User: What is the target, and where does the binder sit on it?

Advisor: It is a polyhydroxyalkanoate synthesis regulator from a Bacteroidales bacterium, possibly just one domain. The site is an extended, mostly helical surface where hydrophobic side chains lie among charged ones. All structures and outcomes here are model predictions, and none comes from experiment.

User: The target sequence is MNIKELVKKTYYMGLGAIASVQDKAEEIANQLIERGELKEKDKPEFIKELVEEGEKLKSNLDEKIQSAVDAAIKKLNIPTKDDIDELNKKIDAILNELNKEQ

The starting design, a 91-residue minibinder, is SSPRFSGLSRRERRRLREDFEAVLDVVRTAKEALRENKREQLRVVDRKLGDKFSEDSVQEVKDSIADGYDGGLDNLDAFEDELEDIIDGLR

The predicted pose of the binder on its target:
């Protein structure tokens, strides 16, 4: 795994937070129905609106993280392909040690 | 710092440290973006649901949304700590 893949891991961890909120949309709707504040017939539109707001915010997050990714890649000044390949082997070994503890 | 990285030269340690610092910058940017998104989504809930549902129900919706963001922020915090440990071990 190289530095670009670590940056992508950060991106997916951020997206996971947004997806978690969207996965709870039906539970939220059911709680409102049980309280008599939402009618069963209105549940699909309520879920749709909540999911659509989450998708808009996910898109905004996506753009901010992608911009940070692009900036980080430009900071990486790696002189040759052979140097990059050797360094990536060492990075992968370090990351494999870290991942074994999960 | 030394047992994990004992086979690395001083130059290699510096290169890796700089690379992990670039990743750390991305993690910190992602955390701030998530905090901003959390605030904005809670504000949208107040605006769209506040007149339609009870205060208790709106607060429960907000708490559920906040829990999702806080889970993601906790994951990024743990990753940030691991990156800082790696960087410290490469000094």
């Amino acid at each position: 795994m190289n530095i670009k893949e670590l940056v992508k891991k950060t991106y997916y961890m951020g997206l996971g937070a947004i997806a978690s909120v969207q996965d709870k949309a039906e539970e939220i709707a059911n709680q409102l129905i049980e309280r008599g504040e939402l009618k069963e017939k209105d549940k699909p539109e309520f879920i749709k609106e909540l999911v659509e707001e989450g998708e808009k915010l996910k898109s905004n997050l996506d753009e901010k993280i992608q911009s940070a990714v692009d900036a980080a890649i430009k900071k990486l000044n790696i002189p040759t392909k052979d140097d990059i390949d050797e360094l990536n082997k060492k990075i992968d070994a370090i990351l494999n040690e870290l991942n074994k503890e999960q | 710092s030394s047992p994990r990285f004992s086979g690395l030269s001083r130059r290699e340690r510096r290169r890796l440290r700089e690379d992990f610092e670039a990743v750390l910058d991305v993690v910190r940017t992602a955390k701030e973006a998530l905090r901003e998104n959390k605030r904005e989504q809670l504000r949208v809930v107040d605006r769209k649901l506040g007149d339609k549902f009870s205060e208790d129900s709106v607060q429960e919706v907000k708490d559920s949304i906040a829990d999702g963001y806080d889970g993601g922020l906790d994951n990024l915090d743990a990753f940030e700590d691991e990156l800082e440990d790696i960087i410290d071990g490469l000094r």

What does A33Y+F53N do?

Advisor: The binder's A33, in helix 1, lies against target K64, and its loop residue F53 against target L32, E37 and L38. The design ranks far lower than the start and has no reliable pose. Tyrosine may crowd a tight spot, while asparagine offers the leucines little nonpolar surface.

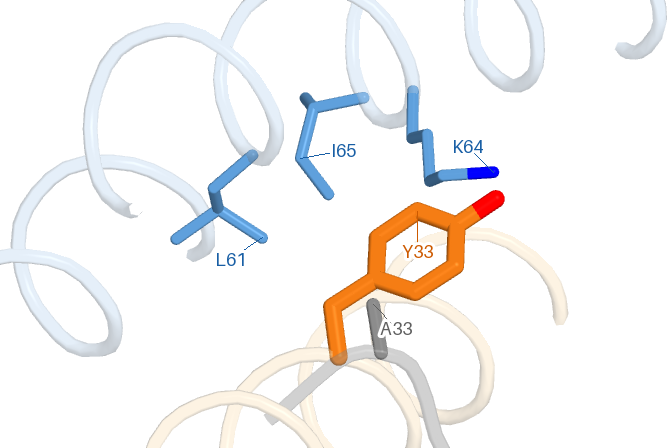
A33Y near target L61, K64 and I65, with the old side chain gray, the new one orange and target residues blue. Throughout, dashed lines are the polar contacts of just the one model drawn; the description keeps to bonds found in a majority of the models.

User: And V44Y+S57Y?

Advisor: V44 touches target E53, and S57, in helix 2, hydrogen-bonds to target R35 and E37. The pair comes out far behind in the prediction, its placement uncertain. A bulky ring probably cannot reproduce serine's short-range bonds, though either mutation could be responsible.

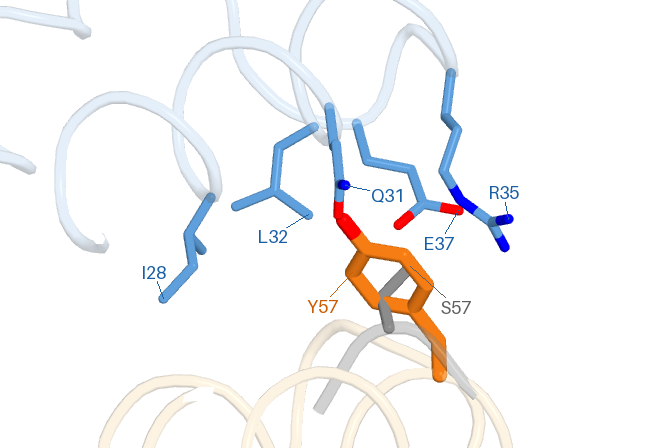
S57Y beside target L32, R35 and E37.

User: How about E40Q+F53H?

Advisor: E40 rests on target L57, and F53 covers the target's L32 and L38 patch. This is predicted to be very damaging, leaving no trustworthy pose. Histidine keeps a ring but is more polar, which may suit those leucines poorly.

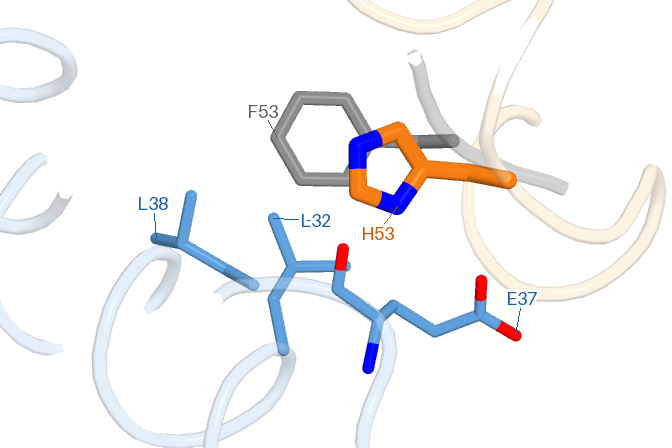
F53H with target L32, E37 and L38.

User: What about R15H+A33W?

Advisor: R15 leans on target L87, and A33 on target K64. The design ranks lower and cannot be placed confidently. Like tyrosine, tryptophan may be too large at 33, but neither appears alone.

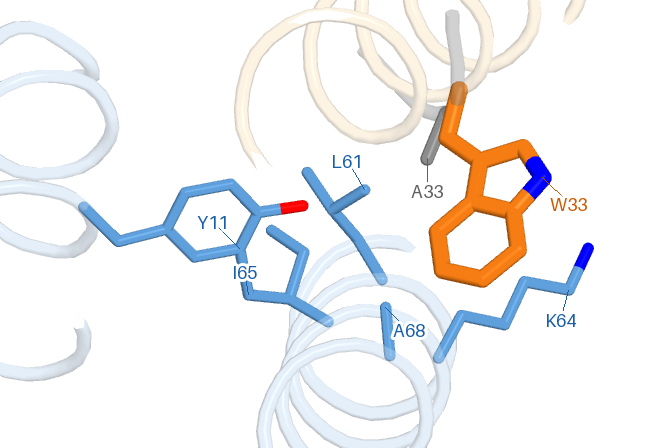
A33W among target L61, K64, I65 and A68.

User: What happens with L8A+F79I?

Advisor: L8, in a loop, grazes target K90, while F79, in helix 2, contacts target L6, K9 and M13. These mutations are expected to hurt, and the arrangement is unresolved. Isoleucine plausibly lacks the ring's reach.

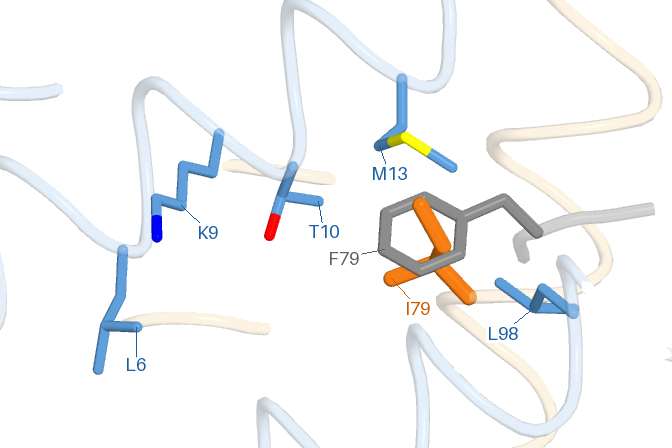
F79I near target L6, K9 and M13.

User: And F20Y+V26R?

Advisor: F20 meets target L6, and V26 nestles among target V7, T10, A68 and V69. The modelled interface deteriorates, with no dependable pose. Both mutations bring polar groups into largely nonpolar surroundings, where arginine's charge could be especially costly.

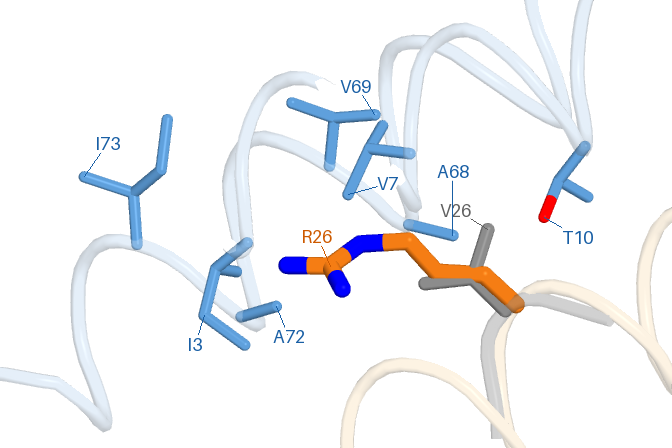
V26R amid target V7, T10, A68 and V69.

User: How does R15E+V61I fare?

Advisor: R15 lies on target L87, and V61, in helix 2, on target I28. The design comes out ahead in the prediction and becomes the running best. E15 touches target N77 and forms a backbone hydrogen bond with it, while I61 reaches both I28 and L32. Binder D19 also gains hydrogen bonds to N77, although V23 loses target I3. Better polar pairing or fuller hydrophobic packing could explain the gain.

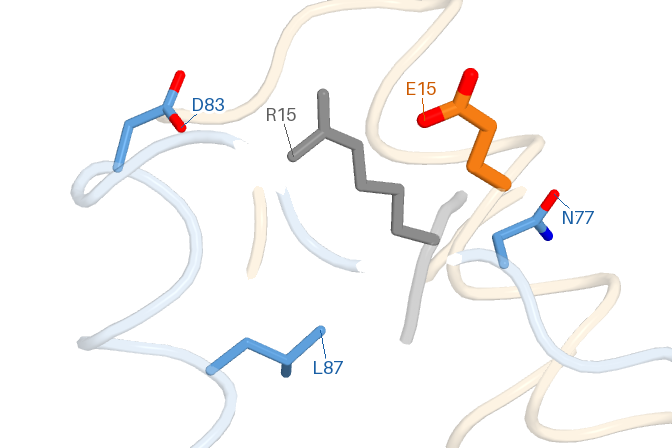
R15E with target N77, D83 and L87.

User: What does L16Q+E36K do to that design?

Advisor: L16 contacts target L87, and E36 forms a salt bridge with target K64. The pair is predicted to be damaging, and the docking is unclear. Lysine would face a like charge, and glutamine would make a hydrophobic contact polar.

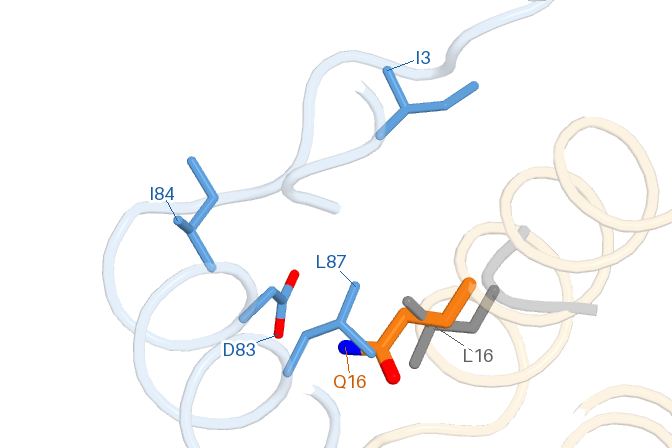
L16Q near target I3, I84 and L87.

User: And N37L+I61W?

Advisor: Binder N37 touches target L57 and hydrogen-bonds to its backbone, while I61 sits on target I28 and L32. The design falls far behind the running best in the prediction, without a credible pose. Leucine's side chain cannot make that bond, and tryptophan may overfill a space that accommodates valine or isoleucine.

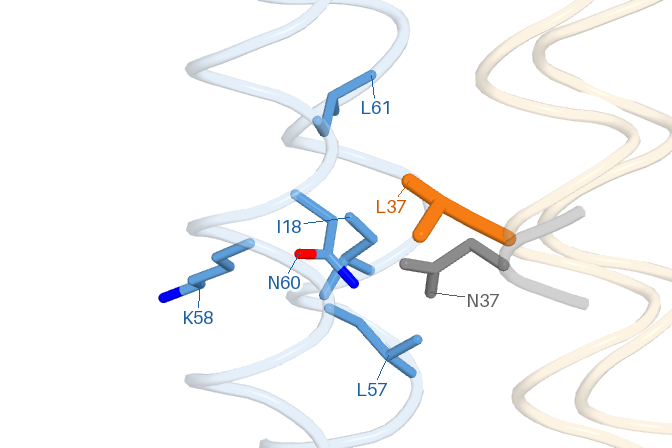
N37L beside target L57, N60 and L61.

User: What about G68I+F79L?

Advisor: G68, in helix 2, only brushes target A17 and I18, and F79 now covers target L6, T10, M13 and L98. This ranks lower. I68 gains target A17, S20, V21 and K24, but L79 hardly reaches L6, T10 and M13. The binder also loses E15's contacts with target N77 and S64's hydrogen bond to target K24. The added packing apparently fails to offset these losses.

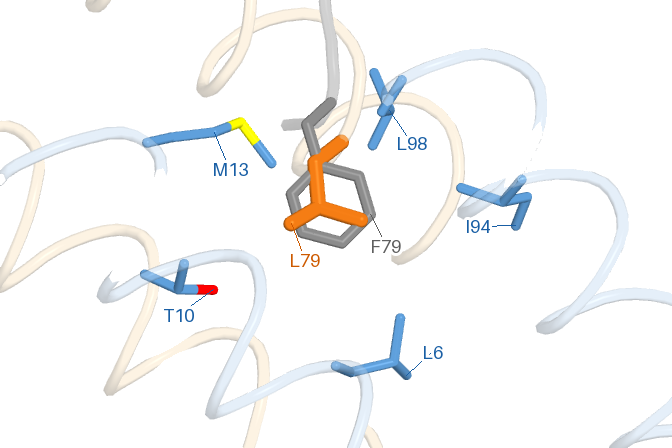
F79L with target L6, T10, M13 and L98.

User: How about E36L+G68A?

Advisor: E36 pairs with target K64, and G68 skims target A17 and I18. The modelled interface deteriorates, and its geometry is uncertain. Leucine, like lysine earlier, cannot keep the salt bridge, though alanine may contribute too.

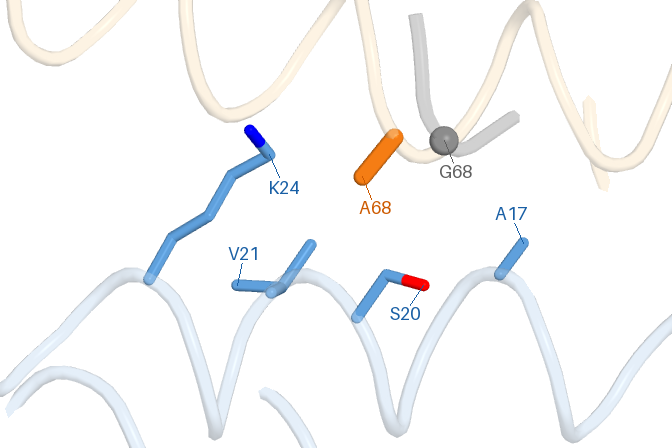
G68A near target A17, S20, V21 and K24.

User: And D19E+F53K?

Advisor: D19 touches target I3, L76 and N77, hydrogen-bonding to N77. F53 contacts target L32, E37, L38 and F46. The combination is expected to hurt badly and yields no convincing pose. Longer glutamate may misalign the bonds, and lysine, like asparagine and histidine, seems a poor match for a hydrophobic patch.

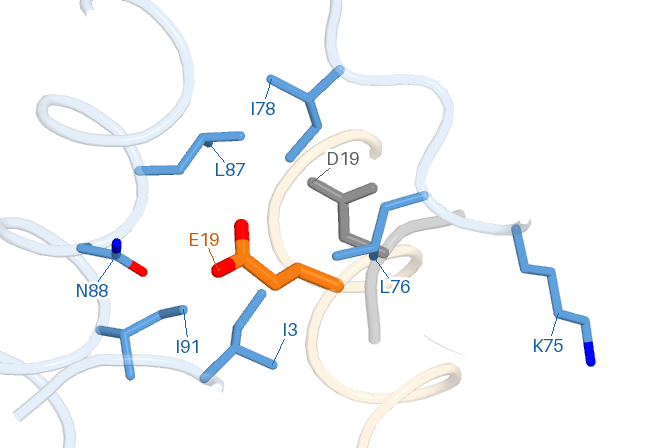
D19E near target I3, K75 and L76.

User: What comes of L16V+L76T?

Advisor: L16 rests on target L87, and the binder's L76, in helix 2, on target G14. The design comes out behind in the prediction. V16 merely grazes target I94, and T76 target M13. E15 loses target N77, and D19 loses target L76. The shorter side chains probably leave gaps.

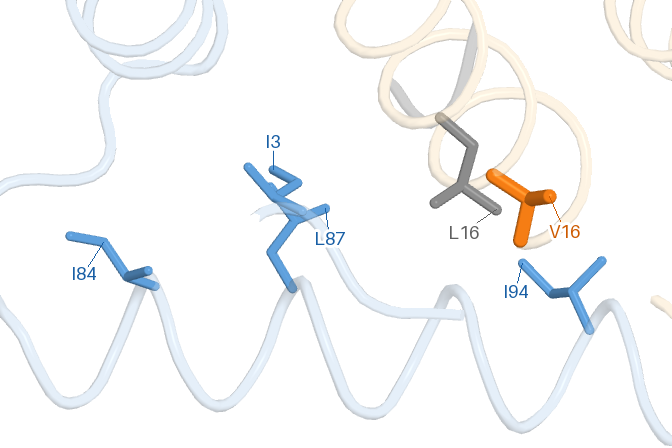
L16V with target I3, L87 and I94.

User: And Q41G+L73I?

Advisor: Q41, in helix 1, lies against target L57, while L73, in helix 2, has no lasting target contact. The modelled interface improves greatly, making this the running best. G41 scarcely meets L57, and I73 stays clear of the target. Elsewhere, A22 gains target K75 and K48 forms a salt bridge with target E53, while packing fades between L16 and target L87 and between D19 and target N77. Removing glutamine might let the helix settle, but the contacts do not clearly explain so large a gain.

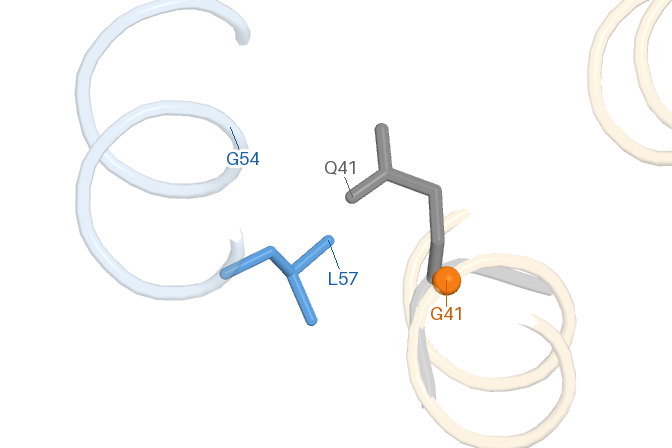
Q41G beside target G54 and L57.

User: What about S1V+V27A?

Advisor: S1, at the binder's N-terminus, makes no consistent target contact, and V27 sits on target T10. The pair is predicted to be advantageous and is carried forward. V1 remains uninvolved, and A27 only brushes T10. A22 loses target K75, and S57 stops packing against target R35. These contacts offer no evident reason for the improvement.

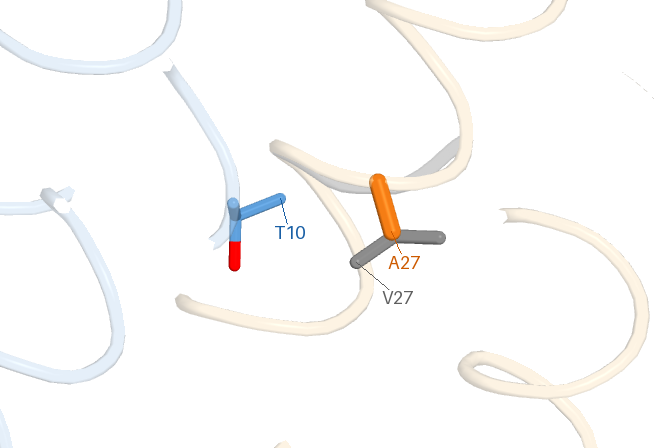
V27A next to target T10.

User: And F20A+F79N?

Advisor: F20 contacts target I3 and L6, and F79 target L6, T10 and M13. The design ranks lower than the running best. A20 hardly reaches I3, while N79 touches and hydrogen-bonds to target K9. A22 regains target K75, but binder L76 loses target M13. One polar bond probably cannot replace the packing of both rings.

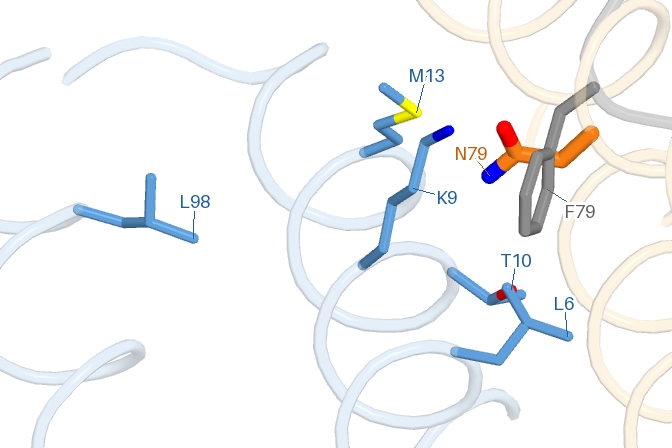
F79N with target L6, K9, T10 and M13.

User: Which design is best overall?

Advisor: The one carrying S1V+R15E+V27A+Q41G+V61I+L73I, which ranks far higher than the start and has a confidently predicted interface. Its sequence is VSPRFSGLSRRERRELREDFEAVLDVARTAKEALRENKREGLRVVDRKLGDKFSEDSVQEIKDSIADGYDGGIDNLDAFEDELEDIIDGLR

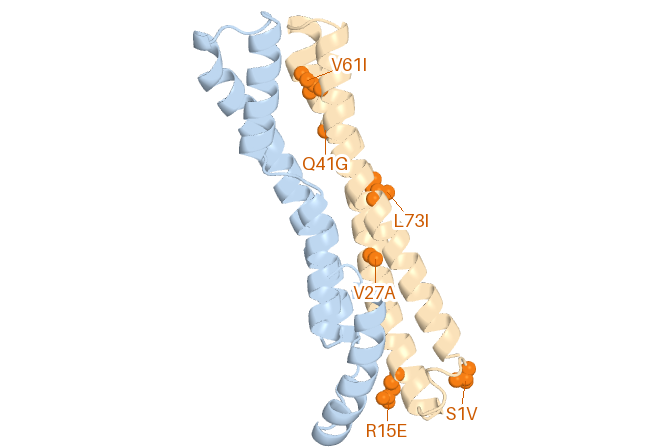
The whole final complex, with the target pale blue, the binder pale orange and side chains that differ from the start as orange spheres.

User: So what does this target want from a binder?

Advisor: The predictions favor hydrophobic side chains fitted to each patch: phenylalanine at binder 53 for target L32, L38 and F46, phenylalanines at 20 and 79 around target L6, leucines at 16 and 76, valine at 26 and isoleucine at 61. Small residues appear to suit 27, 33 and 41.

Around that packing, they favor matched polar partners: binder E15 and D19 with target N77, E36 with target K64, N37 with the target's L57 backbone, K48 with target E53, and S57 with target R35 and E37.

They disfavor polar replacements in the hydrophobic patches, shrinking 16 or 79, large rings at 33, 57 or 61, and losing the negative charge at 36. Because the mutations come in pairs, each single-position preference remains an inference.